Interviewer: A tyrosine sits among acidic and oily side chains at this site on SufE, an Fe-S metabolism protein from Eggerthellaceae. The target sequence is: MGNVQKSIAELQDKIVDDFLAIGDPLSQYEYLLEFAASLPKLDAQNKIDENLVEGCQSRVWLILECKNDRLSLTADSDTLIVRGILNLLIEILDGQSCSEVAAADLYFLREANLMMTFNEARRKGIGSAIASIKAYAASQTNLG

The starting binder, a nanobody numbered sequentially along its chain, is: EVQLVESGGGLVQAGGSLRLSCVASGIPIRISPLAWYRQPPGNERDWVATILYKVIKYADSVKGRFTVSRDNAKNTLYLQMNSLEPEDTATYYCWDKRNDIWGQGTLVTVSS

Co-folded model of the target and the binder:
Amino acid sequence: MGNVQKSIAELQDKIVDDFLAIGDPLSQYEYLLEFAASLPKLDAQNKIDENLVEGCQSRVWLILECKNDRLSLTADSDTLIVRGILNLLIEILDGQSCSEVAAADLYFLREANLMMTFNEARRKGIGSAIASIKAYAASQTNLG
Amino acid sequence: EVQLVESGGGLVQAGGSLRLSCVASGIPIRISPLAWYRQPPGNERDWVATILYKVIKYADSVKGRFTVSRDNAKNTLYLQMNSLEPEDTATYYCWDKRNDIWGQGTLVTVSS
Repeated sequence: MGNVQKSIAELQDKIVDDFLAIGDPLSQYEYLLEFAASLPKLDAQNKIDENLVEGCQSRVWLILECKNDRLSLTADSDTLIVRGILNLLIEILDGQSCSEVAAADLYFLREANLMMTFNEARRKGIGSAIASIKAYAASQTNLG
Repeated sequence: EVQLVESGGGLVQAGGSLRLSCVASGIPIRISPLAWYRQPPGNERDWVATILYKVIKYADSVKGRFTVSRDNAKNTLYLQMNSLEPEDTATYYCWDKRNDIWGQGTLVTVSS
């Protein structure tokens, strides 16, 4: 019954529905901060420059693996609200097919109005993190 | 893996109170869209209450008598049931809407 991996689209739709059900932007922002609080901290040994995403105003660390076409995604940031976005990305993308991650459109950011509280530099940095995840996933899908 | 385990059901007389627990593993309840449902004997499951962050909603039949709460440290969802009526007799389930996972249920019997 529940053992089939929910699709990237289905997980995004559930997240959007939840944020929209909360209603007002302030409450939605507070809910995003709860995702930040729920994200496990990355061990200090993994907070190294090699794991940093380029082009982010905040420090964003990504640890990515693809085994048997399944993405493993771990992340952290020095910025609380960015940690919230990273936790949502993990909820949607961790354990998904690397080929599907590479091809995914992550529309939940637009449809849940998650980016409206961010300045342009932060929106660009989140975009860079997403591009890094997708580029990594793409690099893993054509090994053959 | 996500698991939900309900407990606290039992036999109670009309007018009495019970507190049900739903212990979650594999999800943090503080961000989870969760619900209580109940299935009266011989009937379909009926919605009781929903909690999503600070948004709590109740079915009309339980408003003012039932209260949903969470303990984030124990990762546990509660249903406080007061002023119980025989019509509240049912198996009570918690449900994780995001993962579509149900607990096994806990039986509440309200005698007159």

How does it meet that tyrosine?

Designer: The binder reaches target Tyr31 with Ile31 in CDR1, Leu52 and Tyr53 in CDR2, and Arg98 in CDR3. Every structure and effect here is computed, and none has been confirmed by experiment. Each candidate is compared with the parent, the best design up to that point.

Interviewer: How would you describe the impact of p.Asn99Arg on binding?

Designer: Positive, the prediction says. In CDR3, Asn99 only grazes target Lys6. The longer, positive arginine forms a salt bridge with target Glu91 and hydrogen-bonds to its backbone, which probably explains the gain. Binder Ile101 also meets target Asn3. This candidate becomes the parent.

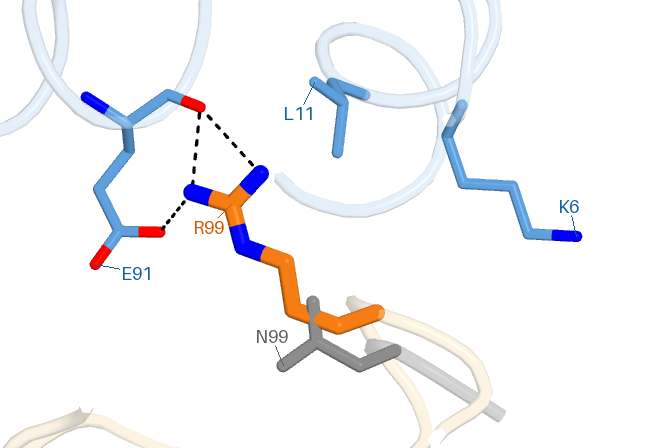
Binder p.Asn99Arg is shown near target Lys6, Leu11 and Glu91, with the old side chain gray, the new one orange and target residues blue. These views use one predicted model apiece and draw its polar contacts as dashes; a bond that most other predictions lack is treated as absent in the text.

Interviewer: Are p.Ile31Thr, p.Leu52Arg and p.Arg99Tyr together a gain or a loss?

Designer: A large predicted loss. Thr31 keeps most of isoleucine's contacts but misses target Ser38. Arg52 pairs with target Asp18 while abandoning leucine's hydrophobic contact with target Ile22 and Tyr31. Tyr99 hydrogen-bonds to target Glu91 without the charge pairing. Any of these could contribute, and the parent stays.

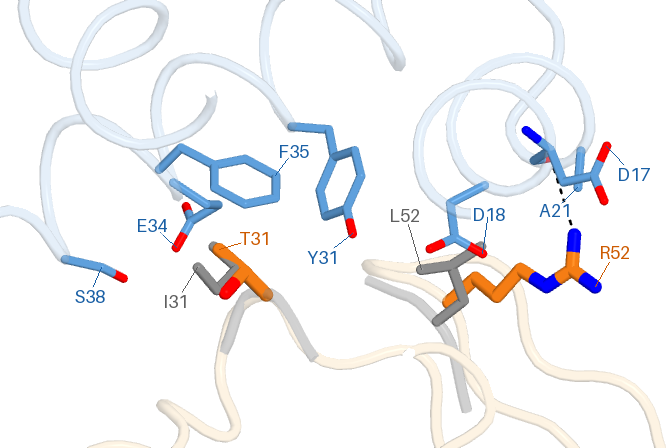
Binder p.Ile31Thr and p.Leu52Arg are shown near target Asp18, Ala21, Tyr31 and Phe35.

Interviewer: Do p.Arg30Lys, p.Ile31Met and p.Lys97Asn do anything to binding?

Designer: Yes, they weaken it in the model. Lys30 still bridges to target Glu34, though it leaves target Ser38, and Met31 and Asn97 keep their predecessors' partners. Elsewhere, binder Tyr53 and Arg99 lose hydrogen bonds while Lys54 gains a salt bridge. The contacts offer no clear explanation.

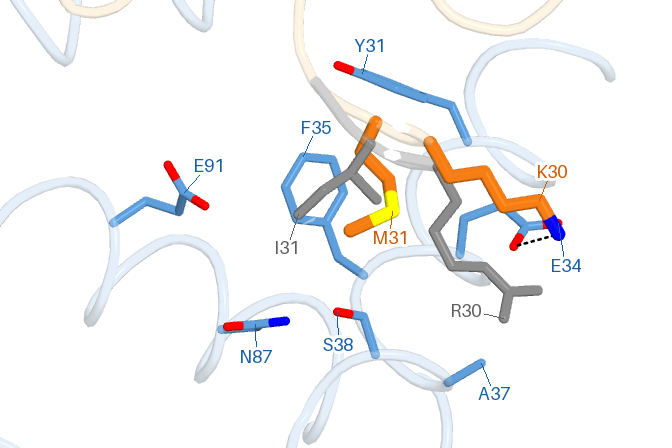
Binder p.Ile31Met and p.Arg30Lys are shown near target Tyr31, Glu34, Phe35 and Ser38.

Interviewer: With p.Tyr53Phe, p.Val55Phe and p.Ile101Tyr, does the candidate bind more tightly or more loosely than the parent?

Designer: More tightly, by prediction. Phe53 gives up a hydrogen bond to target Glu30, which binder Lys54 now pairs with, but stays against target Ile22 and Tyr31. Phe55 rests on target Ile22 and Ser27, where valine hardly reached the surface. Tyr101 remains beside target Asn3. Fuller coverage by CDR2 may be the reason, though no substitution is isolated. All three carry forward.

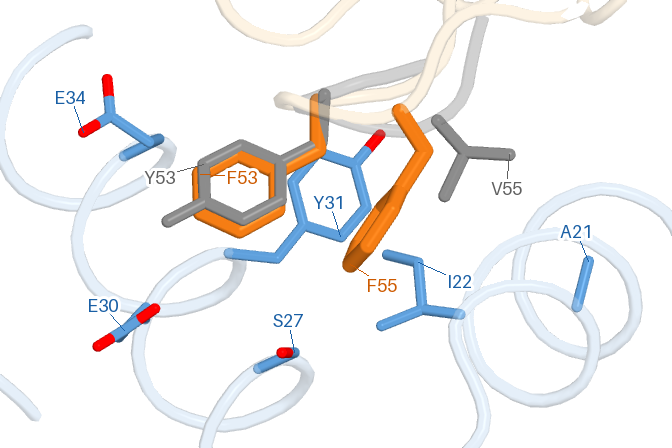
Binder p.Tyr53Phe and p.Val55Phe are shown near target Ile22, Ser27, Glu30 and Tyr31.

Interviewer: Do p.Pro28Thr, p.Ile29Val, p.Arg30Gly and p.Pro33Asn make a better binder?

Designer: Yes, as modelled. Within CDR1, Thr28 loosens contact with target Ser38, position 29 has no steady partner either way, and Gly30 gives up the salt bridge to target Glu34. However, Asn33 donates a hydrogen bond to target Asp18, which proline cannot do. That bond or altered loop flexibility might account for the gain. This is the new parent.

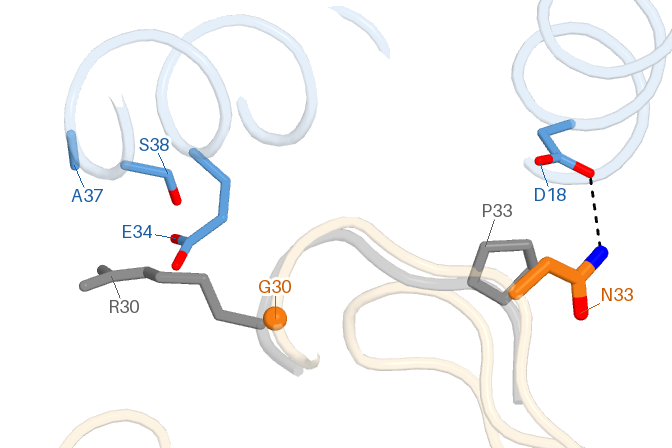
Binder p.Arg30Gly and p.Pro33Asn are shown near target Asp18, Glu34 and Ser38.

Interviewer: Say we add p.Gly30Ile. Gain, loss or no real change?

Designer: No real change is predicted. Isoleucine leans against target Glu34, which glycine only skims, while binder Ile31 loses touch with target Glu91 and Leu52 with target Tyr31. Extra bulk here seems to buy nothing overall, so glycine stays.

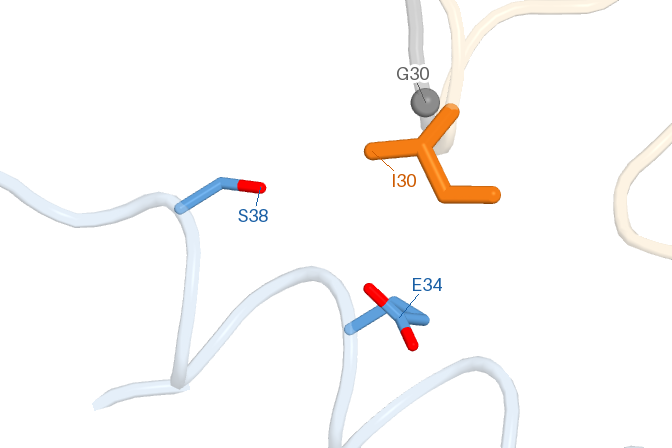
Binder p.Gly30Ile is shown near target Glu34 and Ser38.

Interviewer: What is the impact of p.Ile31Phe, p.Phe53Trp, p.Asp100Lys and p.Tyr101Trp?

Designer: Strongly negative in the prediction. The larger rings at 31 and 53 touch more of the target, but Trp101 loses tyrosine's hydrogen bond to target Asn3. Lys100 forfeits aspartate's salt bridge with target Lys6 and puts positive charge near target Lys14. Repulsion is a plausible cause, though the rings could also fit poorly.

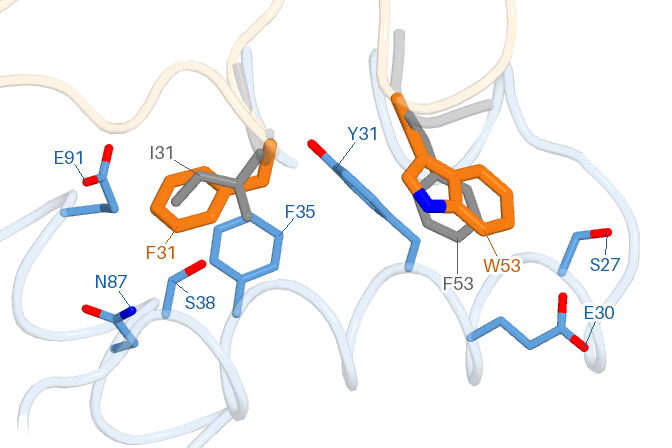
Binder p.Ile31Phe and p.Phe53Trp are shown near target Glu30, Tyr31, Phe35 and Glu91.

Interviewer: Gain or loss for p.Phe53Val, p.Phe55Tyr, p.Lys97Gly and p.Tyr101Ala?

Designer: A heavy computed loss. Val53 keeps only target Tyr31 among its partners, and Tyr55 makes no lasting contact, so both let go of target Ile22. Ala101 scarcely reaches target Asn3, while position 97 remains marginal. Uncovering the hydrophobic patch probably matters.

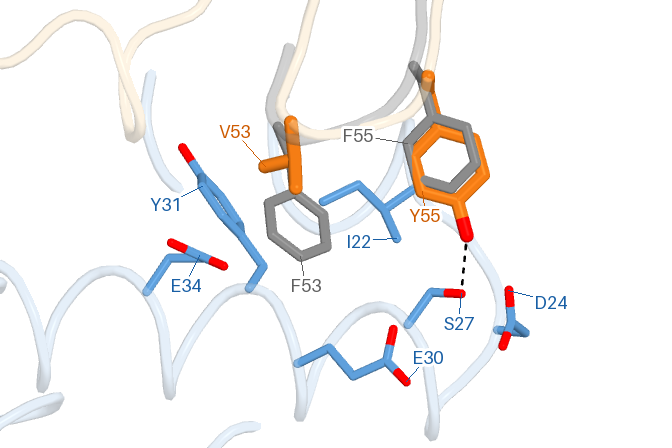
Binder p.Phe53Val and p.Phe55Tyr are shown near target Ile22, Ser27 and Tyr31.

Interviewer: Do p.Leu52Tyr, p.Lys97Trp and p.Tyr101His change binding at all?

Designer: Yes, they are expected to weaken it greatly. Tyr52 keeps leucine's partners and adds a hydrogen bond to the backbone of target Asp18. Trp97 gains contact with target Lys14 and Asp18. Meanwhile His101 largely leaves target Asn3, and binder Asn33 and Phe55 lose some packing. Crowding is possible, but the contacts don't explain so large a drop.

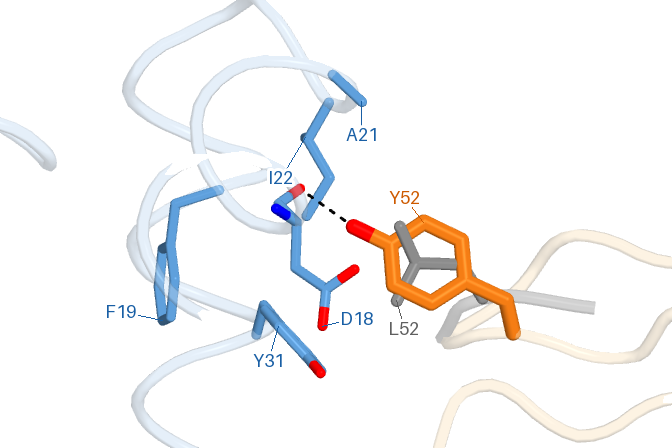
Binder p.Leu52Tyr is shown near target Asp18, Ile22 and Tyr31.

Interviewer: Tighter or looser with p.Gly30Arg, p.Leu52Val and p.Tyr101Ile?

Designer: Looser than the parent, in the model. Arg30 restores the salt bridge to target Glu34, but the shorter Val52 retains target Tyr31 and loses Asp18 and Ile22. Ile101 touches target Asn3 without a hydrogen bond. I suspect that leucine's reach is missed.

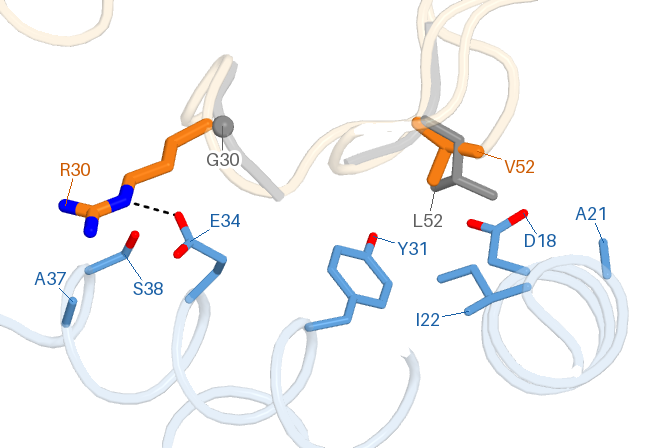
Binder p.Leu52Val and p.Gly30Arg are shown near target Asp18, Ile22, Tyr31 and Glu34.

Interviewer: Is the binder better with p.Phe55Val, p.Lys97Arg and p.Tyr101Ile?

Designer: No, it is predicted to be about the same. Val55 loses target Ser27 but holds Ile22. Arg97 bridges to target Asp17 while sitting near the like charge of target Lys14, and Ile101 again lacks the hydrogen bond. Unless these effects cancel, a ring at 55 appears optional. The parent is kept.

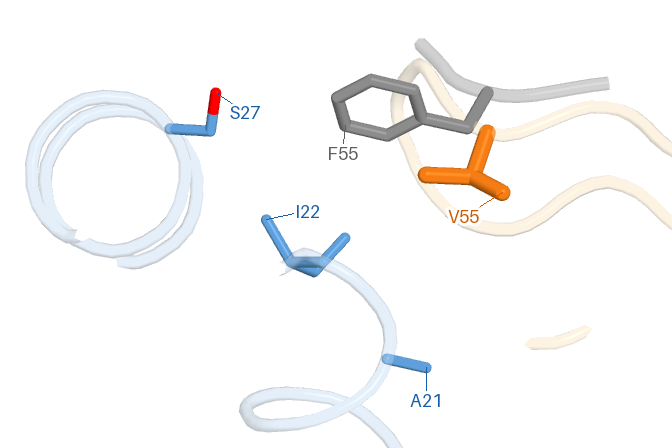
Binder p.Phe55Val is shown near target Ala21, Ile22 and Ser27.

Interviewer: Say we introduce p.Asn33Arg, p.Leu52Ser, p.Arg99Asp and p.Tyr101Trp. What happens?

Designer: A large predicted loss. The model cannot place this candidate reliably, so its contacts are unknown. In the parent, Asn33 and Leu52 meet target Asp18, Tyr101 meets target Asn3, and Arg99 pairs with target Glu91. Aspartate might repel that glutamate, but this is inference only.

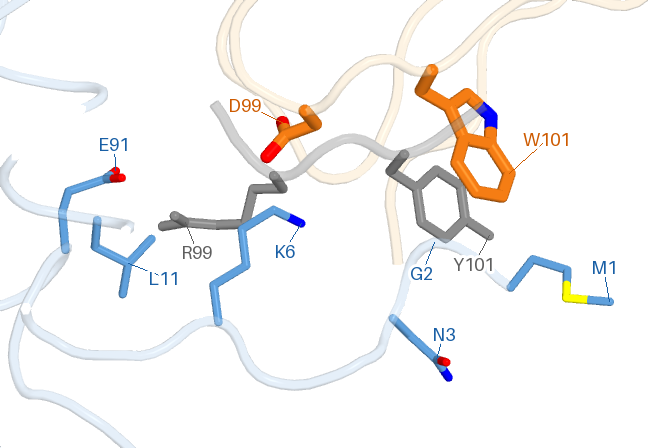
Binder p.Arg99Asp and p.Tyr101Trp are shown with target Asn3, Lys6 and Glu91.

Interviewer: How would you describe the impact of p.Leu52Asp, p.Phe55Tyr and p.Lys97Gly?

Designer: Very negative, as computed. Asp52 replaces leucine's hydrophobic contacts with a negative charge beside target Asp18, a likely source of repulsion. Tyr55 only brushes target Ile22 and Ser27, and Gly97 remains peripheral. Binder Ile31 also loses its backbone hydrogen bond to target Tyr31.

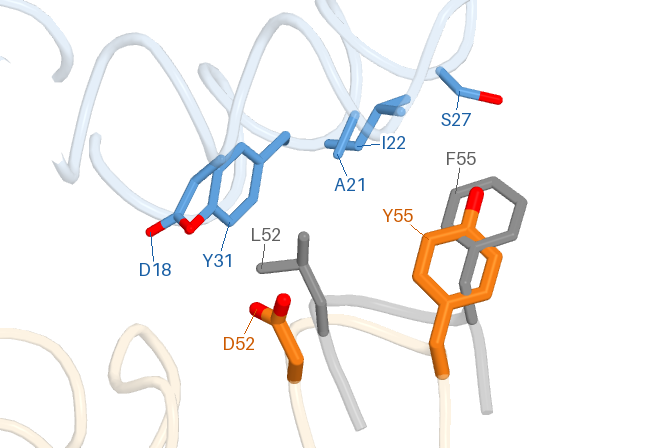
Binder p.Leu52Asp and p.Phe55Tyr are shown near target Asp18, Ile22, Ser27 and Tyr31.

Interviewer: Is p.Tyr101Ile alone a gain or a loss?

Designer: Seemingly neither; the prediction is a wash. Isoleucine still lies against target Asn3, without the hydrogen bond, and binder Trp102 leaves target Met1. Those lost contacts appear dispensable, which points to positions 30 and 52 in the earlier candidate with Arg30 and Val52. Tyr101 stays.

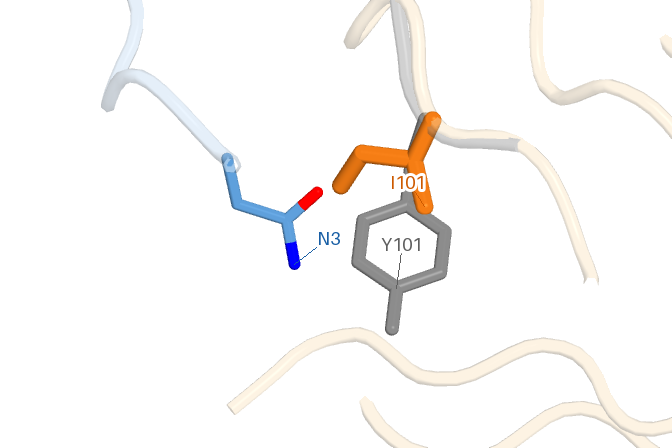
Binder p.Tyr101Ile is shown beside target Asn3.

Interviewer: Do p.Phe55Tyr, p.Arg99Asn and p.Tyr101Ile do anything to binding?

Designer: Yes, the model has them weakening it. Tyr55 keeps target Ile22 and hydrogen-bonds to target Ser27, and Ile101 still touches target Asn3. Asn99 surrenders both the salt bridge and the backbone bond to target Glu91. Since this reverses a substitution that helps on its own, it is the likeliest cause.

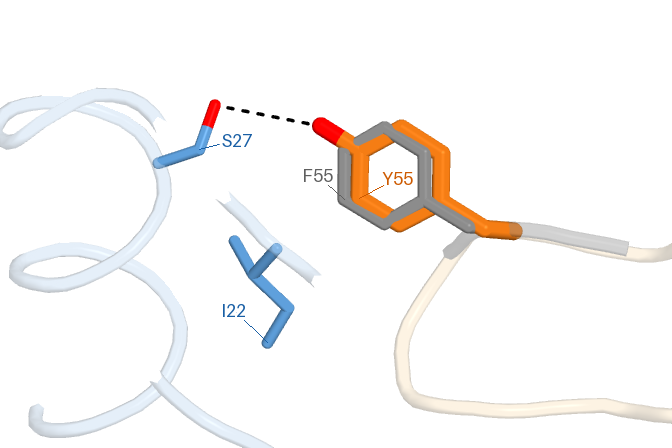
Binder p.Phe55Tyr is shown near target Ile22 and Ser27.

Interviewer: Is binding tighter or looser with p.Gly30Pro, p.Leu52Phe, p.Phe53Ser and p.Tyr101Asp?

Designer: Much looser, by prediction, and no trustworthy arrangement of the complex emerges. The parent's Leu52 and Phe53 both cover target Ile22 and Tyr31. Enlarging one and making the other small and polar may spoil that fit, but the proline and aspartate cannot be excluded.

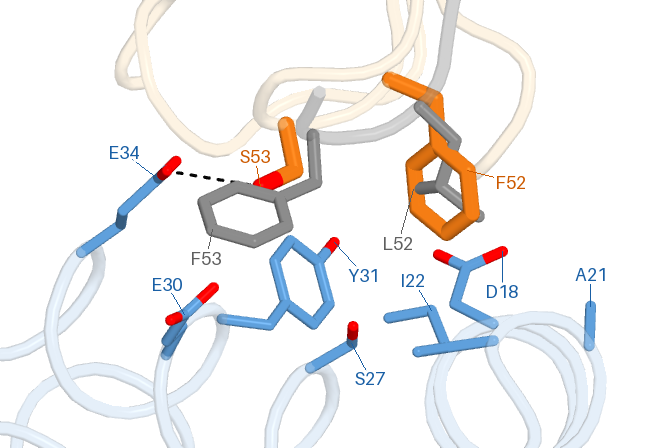
Binder p.Phe53Ser and p.Leu52Phe are shown with target Asp18, Ile22, Glu30 and Tyr31.

Interviewer: Do p.Gly30Lys, p.Leu52Tyr, p.Phe55Ile and p.Arg98Gly make a better binder?

Designer: No, a far worse one in the model. Lys30 hardly engages the target, Tyr52 again bonds to the backbone of target Asp18, and Ile55 keeps target Ile22. Gly98 removes a side chain that bridges target Asp18 and Glu91, hydrogen-bonds to Tyr31 and lies along Lys14 and Ile15. That looks costly, although Tyr52 also appears in another heavy loss.

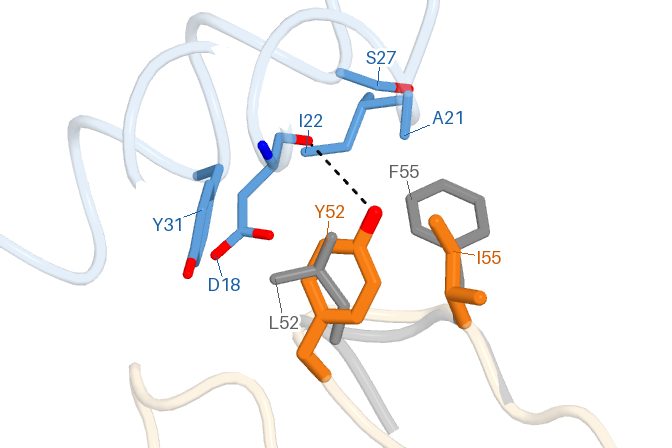
Binder p.Leu52Tyr and p.Phe55Ile are shown near target Asp18, Ile22, Ser27 and Tyr31.

Interviewer: Say we make only p.Phe53Met. Gain, loss or no real change?

Designer: A predicted loss. Methionine retains target Glu30, Tyr31 and Glu34 but loses Ile22. A broad, rigid ring seems to span this patch better than a flexible chain does.

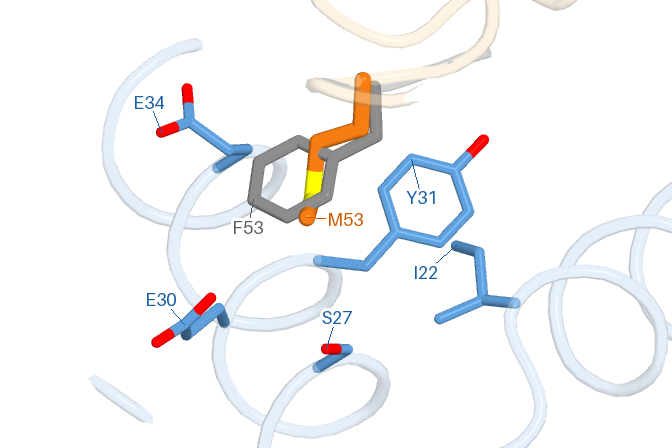
Binder p.Phe53Met is shown near target Ile22, Glu30, Tyr31 and Glu34.

Interviewer: Which design comes out best overall?

Designer: The current parent, combining p.Pro28Thr, p.Ile29Val, p.Arg30Gly, p.Pro33Asn, p.Tyr53Phe, p.Val55Phe, p.Asn99Arg and p.Ile101Tyr. It is predicted to bind far better than the starting design, with a confidently modelled interface. Its sequence is: EVQLVESGGGLVQAGGSLRLSCVASGITVGISNLAWYRQPPGNERDWVATILFKFIKYADSVKGRFTVSRDNAKNTLYLQMNSLEPEDTATYYCWDKRRDYWGQGTLVTVSS

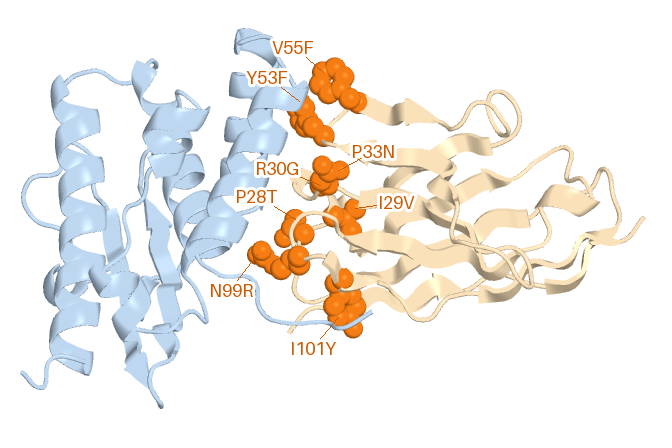
The final complex has the target in pale blue and the binder in pale orange, with side chains that differ from the start as orange spheres.

Interviewer: What does this target want from a binder?

Designer: The predictions favor hydrophobic cover over target Ile22 and Tyr31, from binder Leu52 and Phe53, with a nonpolar residue at 55 alongside. Binder Ile31 lies against target Phe35 and bonds to Tyr31 through its backbone.

Around that core, they favor matched charges: binder Arg98 with target Asp18 and Glu91, Arg99 with Glu91, Lys54 with Glu30, and Asp100 with Lys6. Binder Asn33 adds a hydrogen bond to target Asp18. Positions 30 and 101 each tolerate isoleucine.

They argue against losing the ring at 53, removing either CDR3 arginine or placing like charges together. Every candidate that replaces Leu52 or Ile31 also fares worse, though always with other substitutions present. Single substitutions give the firmest support to Arg99 and Phe53.